User: How can an antibody grip a site where exposed strands and loops mix greasy side chains with charged ones? The target is bacterial small ribosomal subunit protein bS16.

Target sequence: MAVKIRLKRIGAKKAPFYRIVVADSRSPRDGRFIEEIGNYDPMKKQVAVDAQKALQWIKNGAQPTDTVRALLKKNGVLK

Starting antibody variable domains: VH: EVQLVESGGGLVQPGGSLRLSCAASGYTISDYDMHWVRQAPGKGLEWVGYNDPDDGRTNYNEKFKGRFTISSDKSKNTAYLQMNSLRAEDTAVYYCSRLDSGYALDYWGQGTLVTVSS VL: DIQMTQSPSSLSASVGDRVTITCRASQAIGFSLAWYQQKPGKAPKLLIYSVSMLETGVPSRFSGSGSGTDFTLTISSLQPEDFATYYCQESYETSFTFGQGTKVEIK

Structure prediction before any mutation:
């Protein structure tokens, strides 16, 4: 049973915006989640993230998607 | 260039009505929710409500429900605030503002003053 | 309804000071928090959205932090143009509540 850290899309049709969420891997991408730990604005390339919560979830076995992992690295949360 | 211009403010007697307009340029209003925010003289910001010009969805600060109606006309790229049964405490500068996809009010008009006085 | 309480209501500071303003939500609002600056006679100006994301053109001396119910706006080195009133605002659900404002004055 895997827990993922992934993007959940919100925002307007022409202006995407994402929540960074912890969810069961069986949950639909844009469905229910356990906890929101950040936001990502792809238009302005900005990330808001609770680094302590992100690191704790990863330490507890949560797996970031490739996209989230890259965002966390780019923003200094992961090496 | 995104611009929002409010108009229609003025002096009105208690119990009267007034319709404010918010003319938008530089974008299509049906792409974003339009909010109204007011500020009484010397006071803080107070959210009035919003309208989604695309589907007509609205929500209002409960304080104004039943007296204020927010609407839009896509063909004129304009939003409206209809205020009825006005009271002295409704005296304020009224702003329209656009809700960005990041759920914050990114563009504001200059405001239009409404004065409710005998 | 969500209530937003700012602290302090006003403060006096000198150019160069580090200024911190707090905002508390009556319930958890995740990252749905923005900060606005308003100068007398002017419309508010968006500074920060989603807690910590700087709006285009906002100087890097402005920063935001927090999550859940407790949020902070920090000005690392106050400049003359930063004397203004600051508002937090939640956008968690279909309501959009402002804090009461914090006036930053020259000492």
């Amino acid at each position: 049973m895997a827990v993922k850290i992934r993007l959940k899309r919100i925002g307007a049709k022409k202006a995407p915006f994402y929540r960074i969420v912890v969810a069961d891997s069986r949950s639909p991408r844009d469905g229910r989640f356990i906890e929101e730990i950040g936001n990502y604005d792809p238009m302005k390339k900005q990330v808001a993230v609770d680094a302590q919560k992100a690191l704790q979830w990863i330490k507890n076995g949560a797996q970031p998607t490739d996209t989230v992992r890259a965002l966390l690295k780019k923003n200094g949360v992961l090496k | 260039e995104v611009q929002l211009v409010e108009s229609g403010g003025g002096l009105v007697q208690p119990g009267g009505s007034l319709r404010l307009s918010c003319a938008a340029s530089g974008y299509t209003i049906s792409d974003y929710d339009m909010h109204w925010v007011r500020q009484a003289p010397g006071k803080g910001l107070e959210w009035v409500g919003y309208n989604d010009p695309d589907d007509g969805r609205t929500n209002y600060n409960e304080k104004f429900k039943g007296r204020f109606t927010i609407s839009s006309d896509k063909s004129k790229n304009t939003a409206y605030l209809q205020m009825n049964s006005l009271r002295a405490e409704d005296t304020a500068v009224y702003y329209c503002s656009r809700l960005d996809s990041g759920y914050a009010l990114d563009y504001w008009g200059q405001g239009t003053l409404v004065t409710v006085s005998s | 309804d969500i209530q937003m309480t700012q602290s302090p209501s006003s403060l006096s500071a000198s150019v160069g000071d580090r200024v911190t303003i707090t905002c508390r939500a009556s319930q958890a609002i995740g990252f749905s928090l923005a900060w606005y600056q308003q100068k007398p006679g002017k419309a508010p100006k968006l500074l920060i959205y989603s807690v910590s994301m700087l709006e285009t053109g906002v100087p890097s001396r402005f920063s935001g932090s927090g999550s859940g119910t407790d949020f902070t706006l920090t000005i690392s080195s106050l400049q003359p143009e930063d004397f203004a009133t600051y508002y937090c605002q939640e956008s968690y659900e279909t309501s959009f509540t402002f804090g009461q404002g914090t006036k930053v004055e020259i000492k």

Reply: It has to cover nonpolar surface while giving buried polar groups a partner. Every structure here is a model, and each effect on binding is computed from how the modelled interface is rated, not measured. Numbering runs sequentially along each chain.

User: The first candidate is heavy-chain Y103L + light-chain F31Y. Y103 grazes target G11, while F31 lies across target E36 to N39, A48 and V49.

Reply: Predicted affinity falls sharply, and no reliable pose emerges. The added hydroxyl may suit that strand surface poorly, but Y103L could also be responsible.

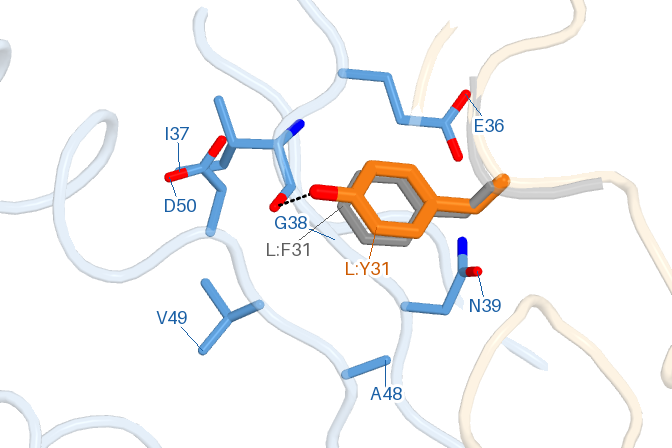
Light-chain F31Y near target E36 to N39 and A48 to D50, with the old side chain gray, the new one orange and the target blue. These views use one predicted model apiece and draw its polar contacts as dashes; only those that persist from model to model count as bonds in the text.

User: What about heavy-chain S101G + G102A, in CDR-H3? S101 rests on target A15 and hydrogen-bonds to its backbone, and G102 brushes target F17.

Reply: This ranks worse than the parent, the best design so far. A102 settles against F17 and heavy-chain Y32 reaches target A12, but G101 only skims the loop. The lost hydrogen bond probably outweighs the new packing.

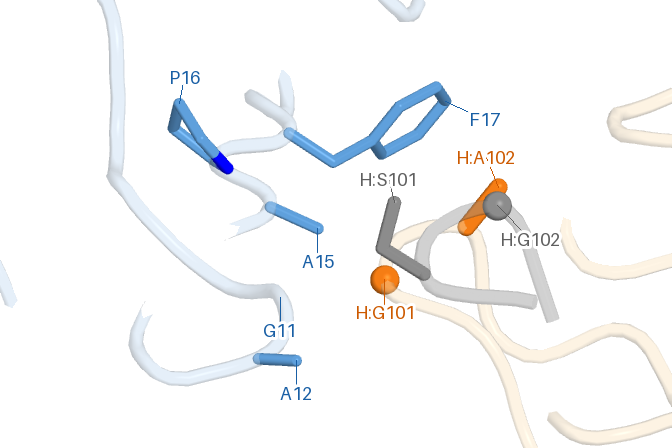
Heavy-chain S101G + G102A beside target A12, A15 and F17.

User: And heavy-chain S101G + light-chain E93I? S101 has that bond to target A15, while E93, in CDR-L3, has no lasting contact.

Reply: It is expected to hurt. I93 makes no lasting contact either. Heavy-chain Y32 gains target A12 and A15, and heavy-chain Y103 gains target I10, but light-chain F31 loses target E36. The missing serine hydroxyl is again a plausible cause.

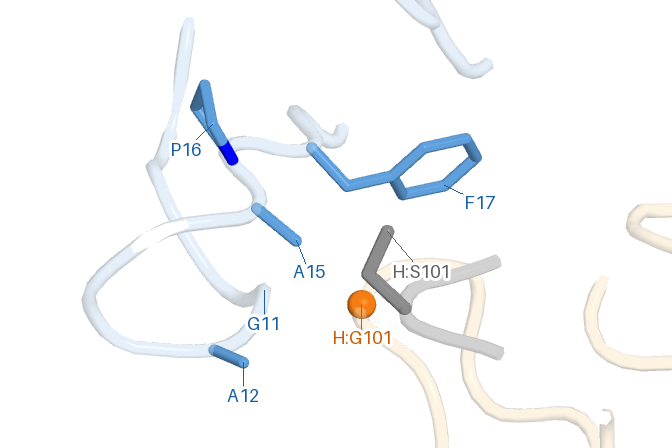
Heavy-chain S101G near target G11, A15 and F17.

User: Consider light-chain S52M + M53E, in CDR-L2. S52 skims target V47 and A48, and M53 nestles among target F17, N39 to D41 and Q46 to A48.

Reply: That is a large predicted loss, with no dependable pose. Glutamate would put a negative charge on a partly nonpolar patch beside D41, a likely penalty, though S52M may contribute.

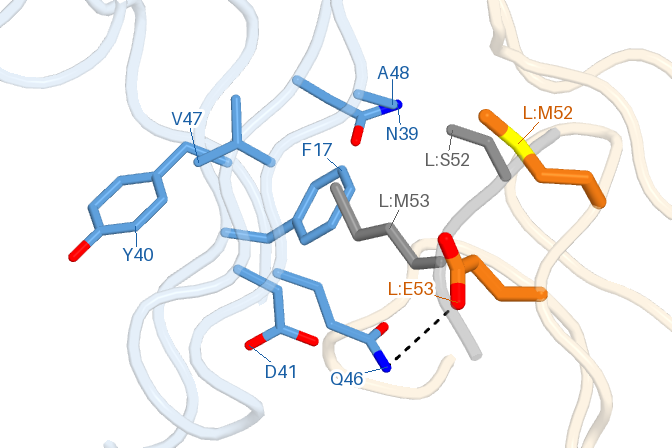
Light-chain S52M + M53E by target F17, D41, V47 and A48.

User: How does light-chain F31N + S52F fare? F31, in CDR-L1, covers the target's strands around G38, and S52 sits lightly by target V47 and A48.

Reply: It ranks far worse, and its placement is uncertain. Asparagine probably cannot replace the ring's broad surface, and phenylalanine may be too bulky at 52.

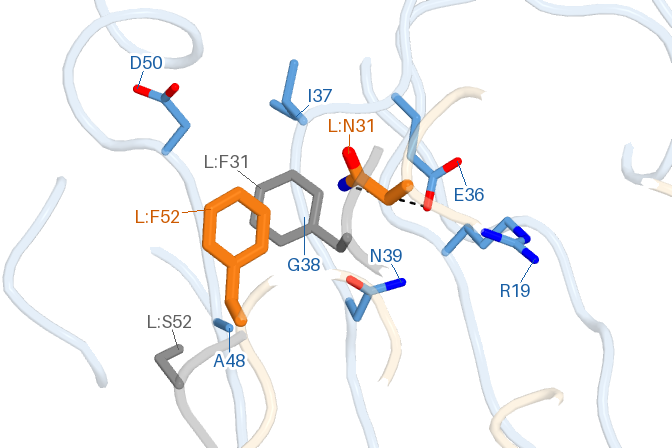
Light-chain F31N + S52F near target E36 to N39 and A48.

User: What of light-chain S50F + T56N? S50 sits against target N39 and hydrogen-bonds to it, while T56 just reaches target K44.

Reply: The pair is predicted to weaken binding greatly, leaving no trustworthy pose. Phenylalanine cannot keep the serine's hydrogen bond and may crowd N39, although the two mutations are not separated.

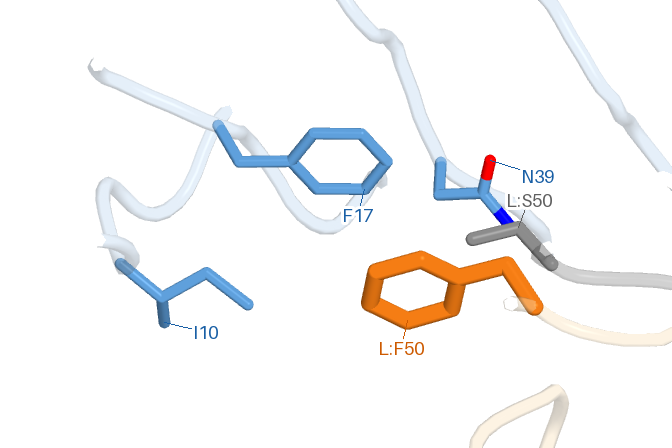
Light-chain S50F beside target I10, F17 and N39.

User: Take light-chain M53H + E55Q. M53 fills the patch between target F17 and V47, and E55 forms a salt bridge with target K44.

Reply: Predicted affinity falls, and the pose is unresolved. Histidine is stiffer and more polar than methionine, and glutamine lacks the charge for a salt bridge. Either could matter.

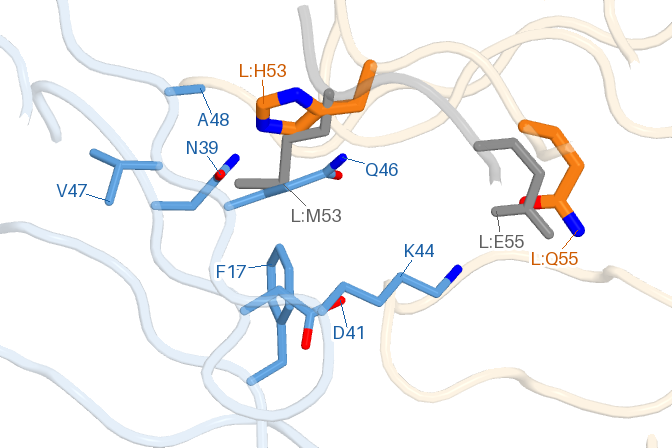
Light-chain M53H + E55Q near target F17, D41, K44 and V47.

User: What happens with heavy-chain G102S + light-chain L54T? G102 brushes target F17, and the backbone of L54 hydrogen-bonds to target Q46.

Reply: It is a predicted gain and becomes the parent. S102 packs against F17, T54 keeps the backbone bond, and heavy-chain D31 now meets target K14. Filling space by F17 while retaining heavy-chain S101 may help, but neither mutation can take sole credit.

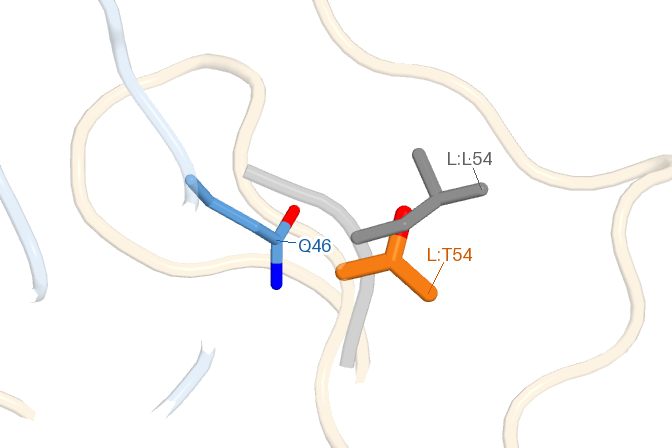
Light-chain L54T next to target Q46.

User: And heavy-chain Y103V + light-chain Y49Q? Y103 now leans on target I10. Y49, a framework residue, starts out against target F17, D41 and K44, with hydrogen bonds to target D41 and Q46.

Reply: This ranks worse. V103 hardly reaches I10, and Q49 only grazes D41, K44 and Q46. Heavy-chain Y32 gains target A12 and A15, but heavy-chain D31 loses a salt bridge to K14, and light-chain M53 loses D41. I suspect Y49Q, since tyrosine supplies both packing and hydrogen bonding.

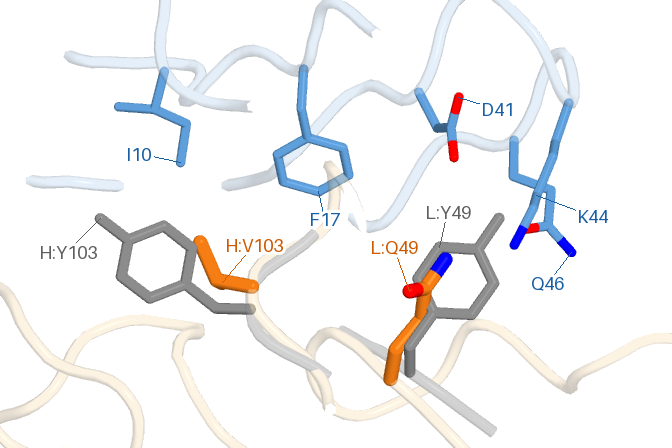
Heavy-chain Y103V + light-chain Y49Q with target I10, F17, D41, K44 and Q46.

User: How about heavy-chain R57K + Y103K? R57, in CDR-H2, has no persistent contact, and Y103 rests on target I10.

Reply: Predicted affinity rises, so both mutations are carried forward. K57 still has no persistent contact and K103 only brushes I10, so the contacts do not explain the gain. An aromatic ring at 103 appears dispensable.

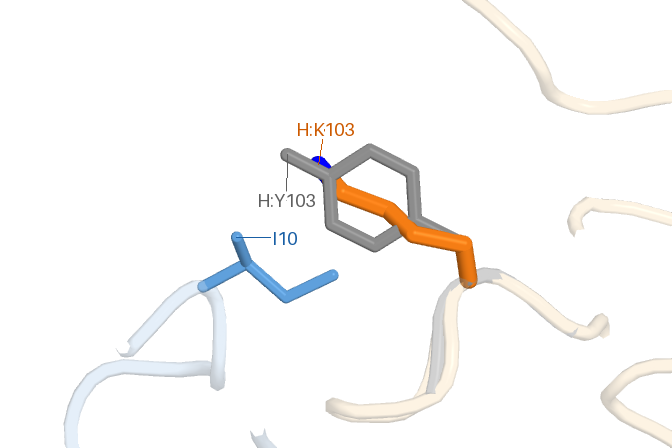
Heavy-chain Y103K beside target I10.

User: Now take heavy-chain D100S + light-chain G30S. D100 holds no steady contact, and G30 lightly touches target E36.

Reply: This is predicted to strengthen binding and becomes the parent. S30 hydrogen-bonds to E36, while S100 stays out of steady contact. A small hydroxyl suits an exposed carboxylate, although removing the charge of D100 may also contribute.

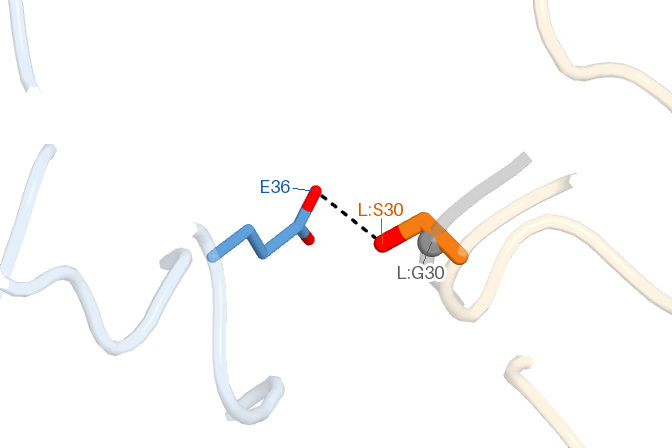
Light-chain G30S next to target E36.

User: What about heavy-chain S101G + light-chain T54L? S101 bonds to the backbone of target A15, and T54 uses its own backbone to bond to target Q46.

Reply: The candidate ranks worse. L54 keeps its bond, but G101 merely skims the loop. Heavy-chain Y32 picks up target A12, and light-chain M53 loses target D41. Glycine has lost with different partner mutations, which points to the serine's hydrogen bond.

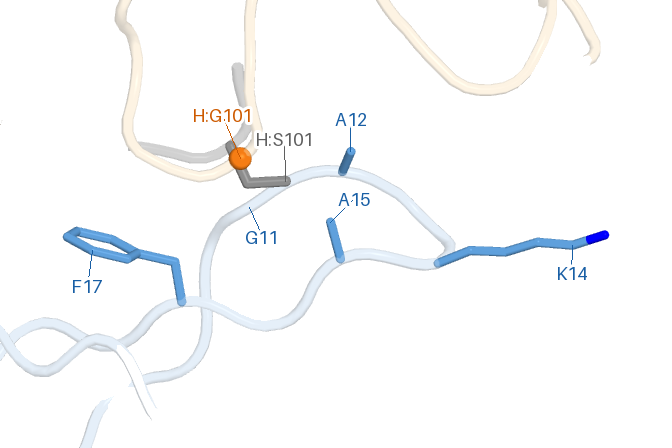
Heavy-chain S101G near target A12, K14, A15 and F17.

User: And light-chain F31T + E55Q? F31 spans target E36 to N39 and A48 to D50, and E55 pairs with target K44.

Reply: Predicted affinity drops steeply, with no credible pose. The pair removes a broad ring and a charge at once. Tyrosine, asparagine and threonine at 31 all accompany large losses, suggesting a need for a nonpolar ring, though none appears alone.

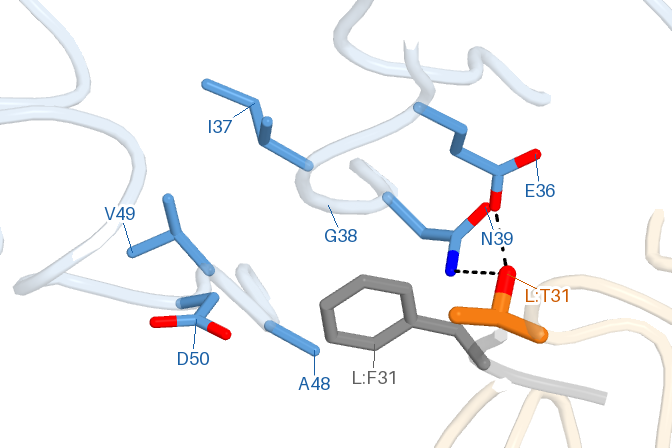
Light-chain F31T over target E36 to N39 and A48 to D50.

User: Consider heavy-chain S101R + S102N. S101 hydrogen-bonds to target A15, and S102 lies against target F17.

Reply: This ranks far worse. R101 touches A15 without the bond, and N102 still meets F17. Light-chain Y49 loses F17 and light-chain M53 loses target D41, so the larger side chains may be displacing the light chain.

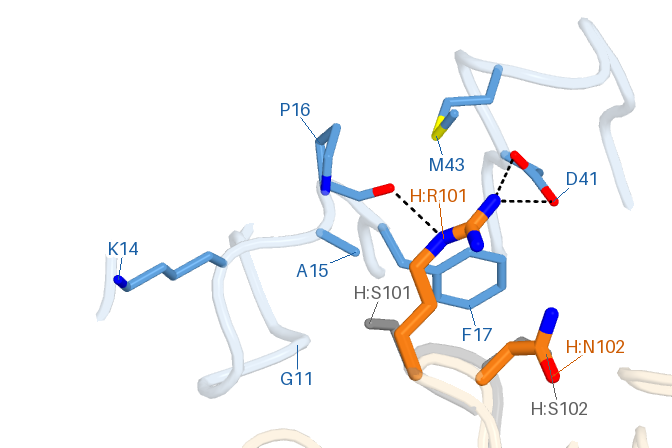
Heavy-chain S101R + S102N near target A15, F17 and D41.

User: What of heavy-chain D31Q + S101R? D31, in CDR-H1, now only grazes target K14, and S101 holds the backbone of target A15.

Reply: It is a predicted loss. Q31 has no steady contact, and R101 lies against target G11 and A15 without the hydrogen bond. Light-chain Y49 loses its packing against target F17 and D41. Arginine seems a poor substitute for a short hydroxyl, though D31Q also removes a charge near K14.

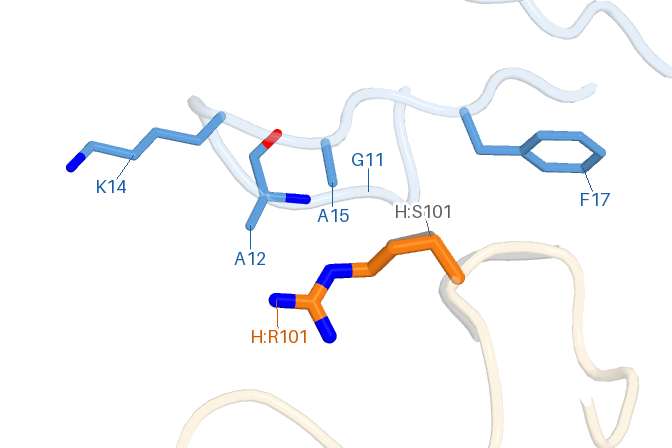
Heavy-chain S101R beside target G11, K14 and A15.

User: Which design comes out best?

Reply: The one with heavy-chain R57K + D100S + G102S + Y103K and light-chain G30S + L54T. It ranks far better than the start, with moderate confidence in its predicted interface.

Its sequences: VH: EVQLVESGGGLVQPGGSLRLSCAASGYTISDYDMHWVRQAPGKGLEWVGYNDPDDGKTNYNEKFKGRFTISSDKSKNTAYLQMNSLRAEDTAVYYCSRLSSSKALDYWGQGTLVTVSS VL: DIQMTQSPSSLSASVGDRVTITCRASQAISFSLAWYQQKPGKAPKLLIYSVSMTETGVPSRFSGSGSGTDFTLTISSLQPEDFATYYCQESYETSFTFGQGTKVEIK

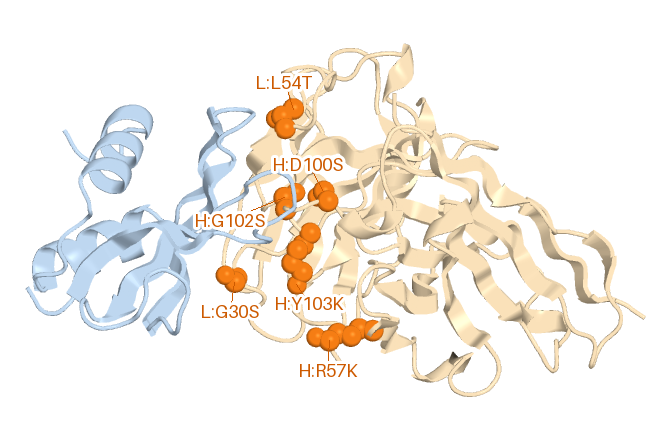
The whole final complex, with the target pale blue, the binder pale orange and side chains that differ from the start as orange spheres.

User: So what does this target want from a binder?

Reply: The predictions favor broad nonpolar cover from light-chain F31 over the target's strands and from flexible light-chain M53 between target F17 and V47. Light-chain Y49 adds a ring against F17 and a hydrogen bond to target D41.

Around these, they favor small polar residues: light-chain S30 for target E36, light-chain S50 for target N39, heavy-chain S101 for the backbone of target A15, and heavy-chain S102 against F17. Light-chain E55 supplies a negative charge for target K44, while light-chain 54 binds target Q46 through its backbone.

Because mutations come in pairs, single-position preferences remain inferences. Still, the predictions argue against polar replacements at light-chain 31 and 53, bulk at light-chain 50, losing the light-chain Y49 ring or E55 charge, and glycine or arginine at heavy-chain 101.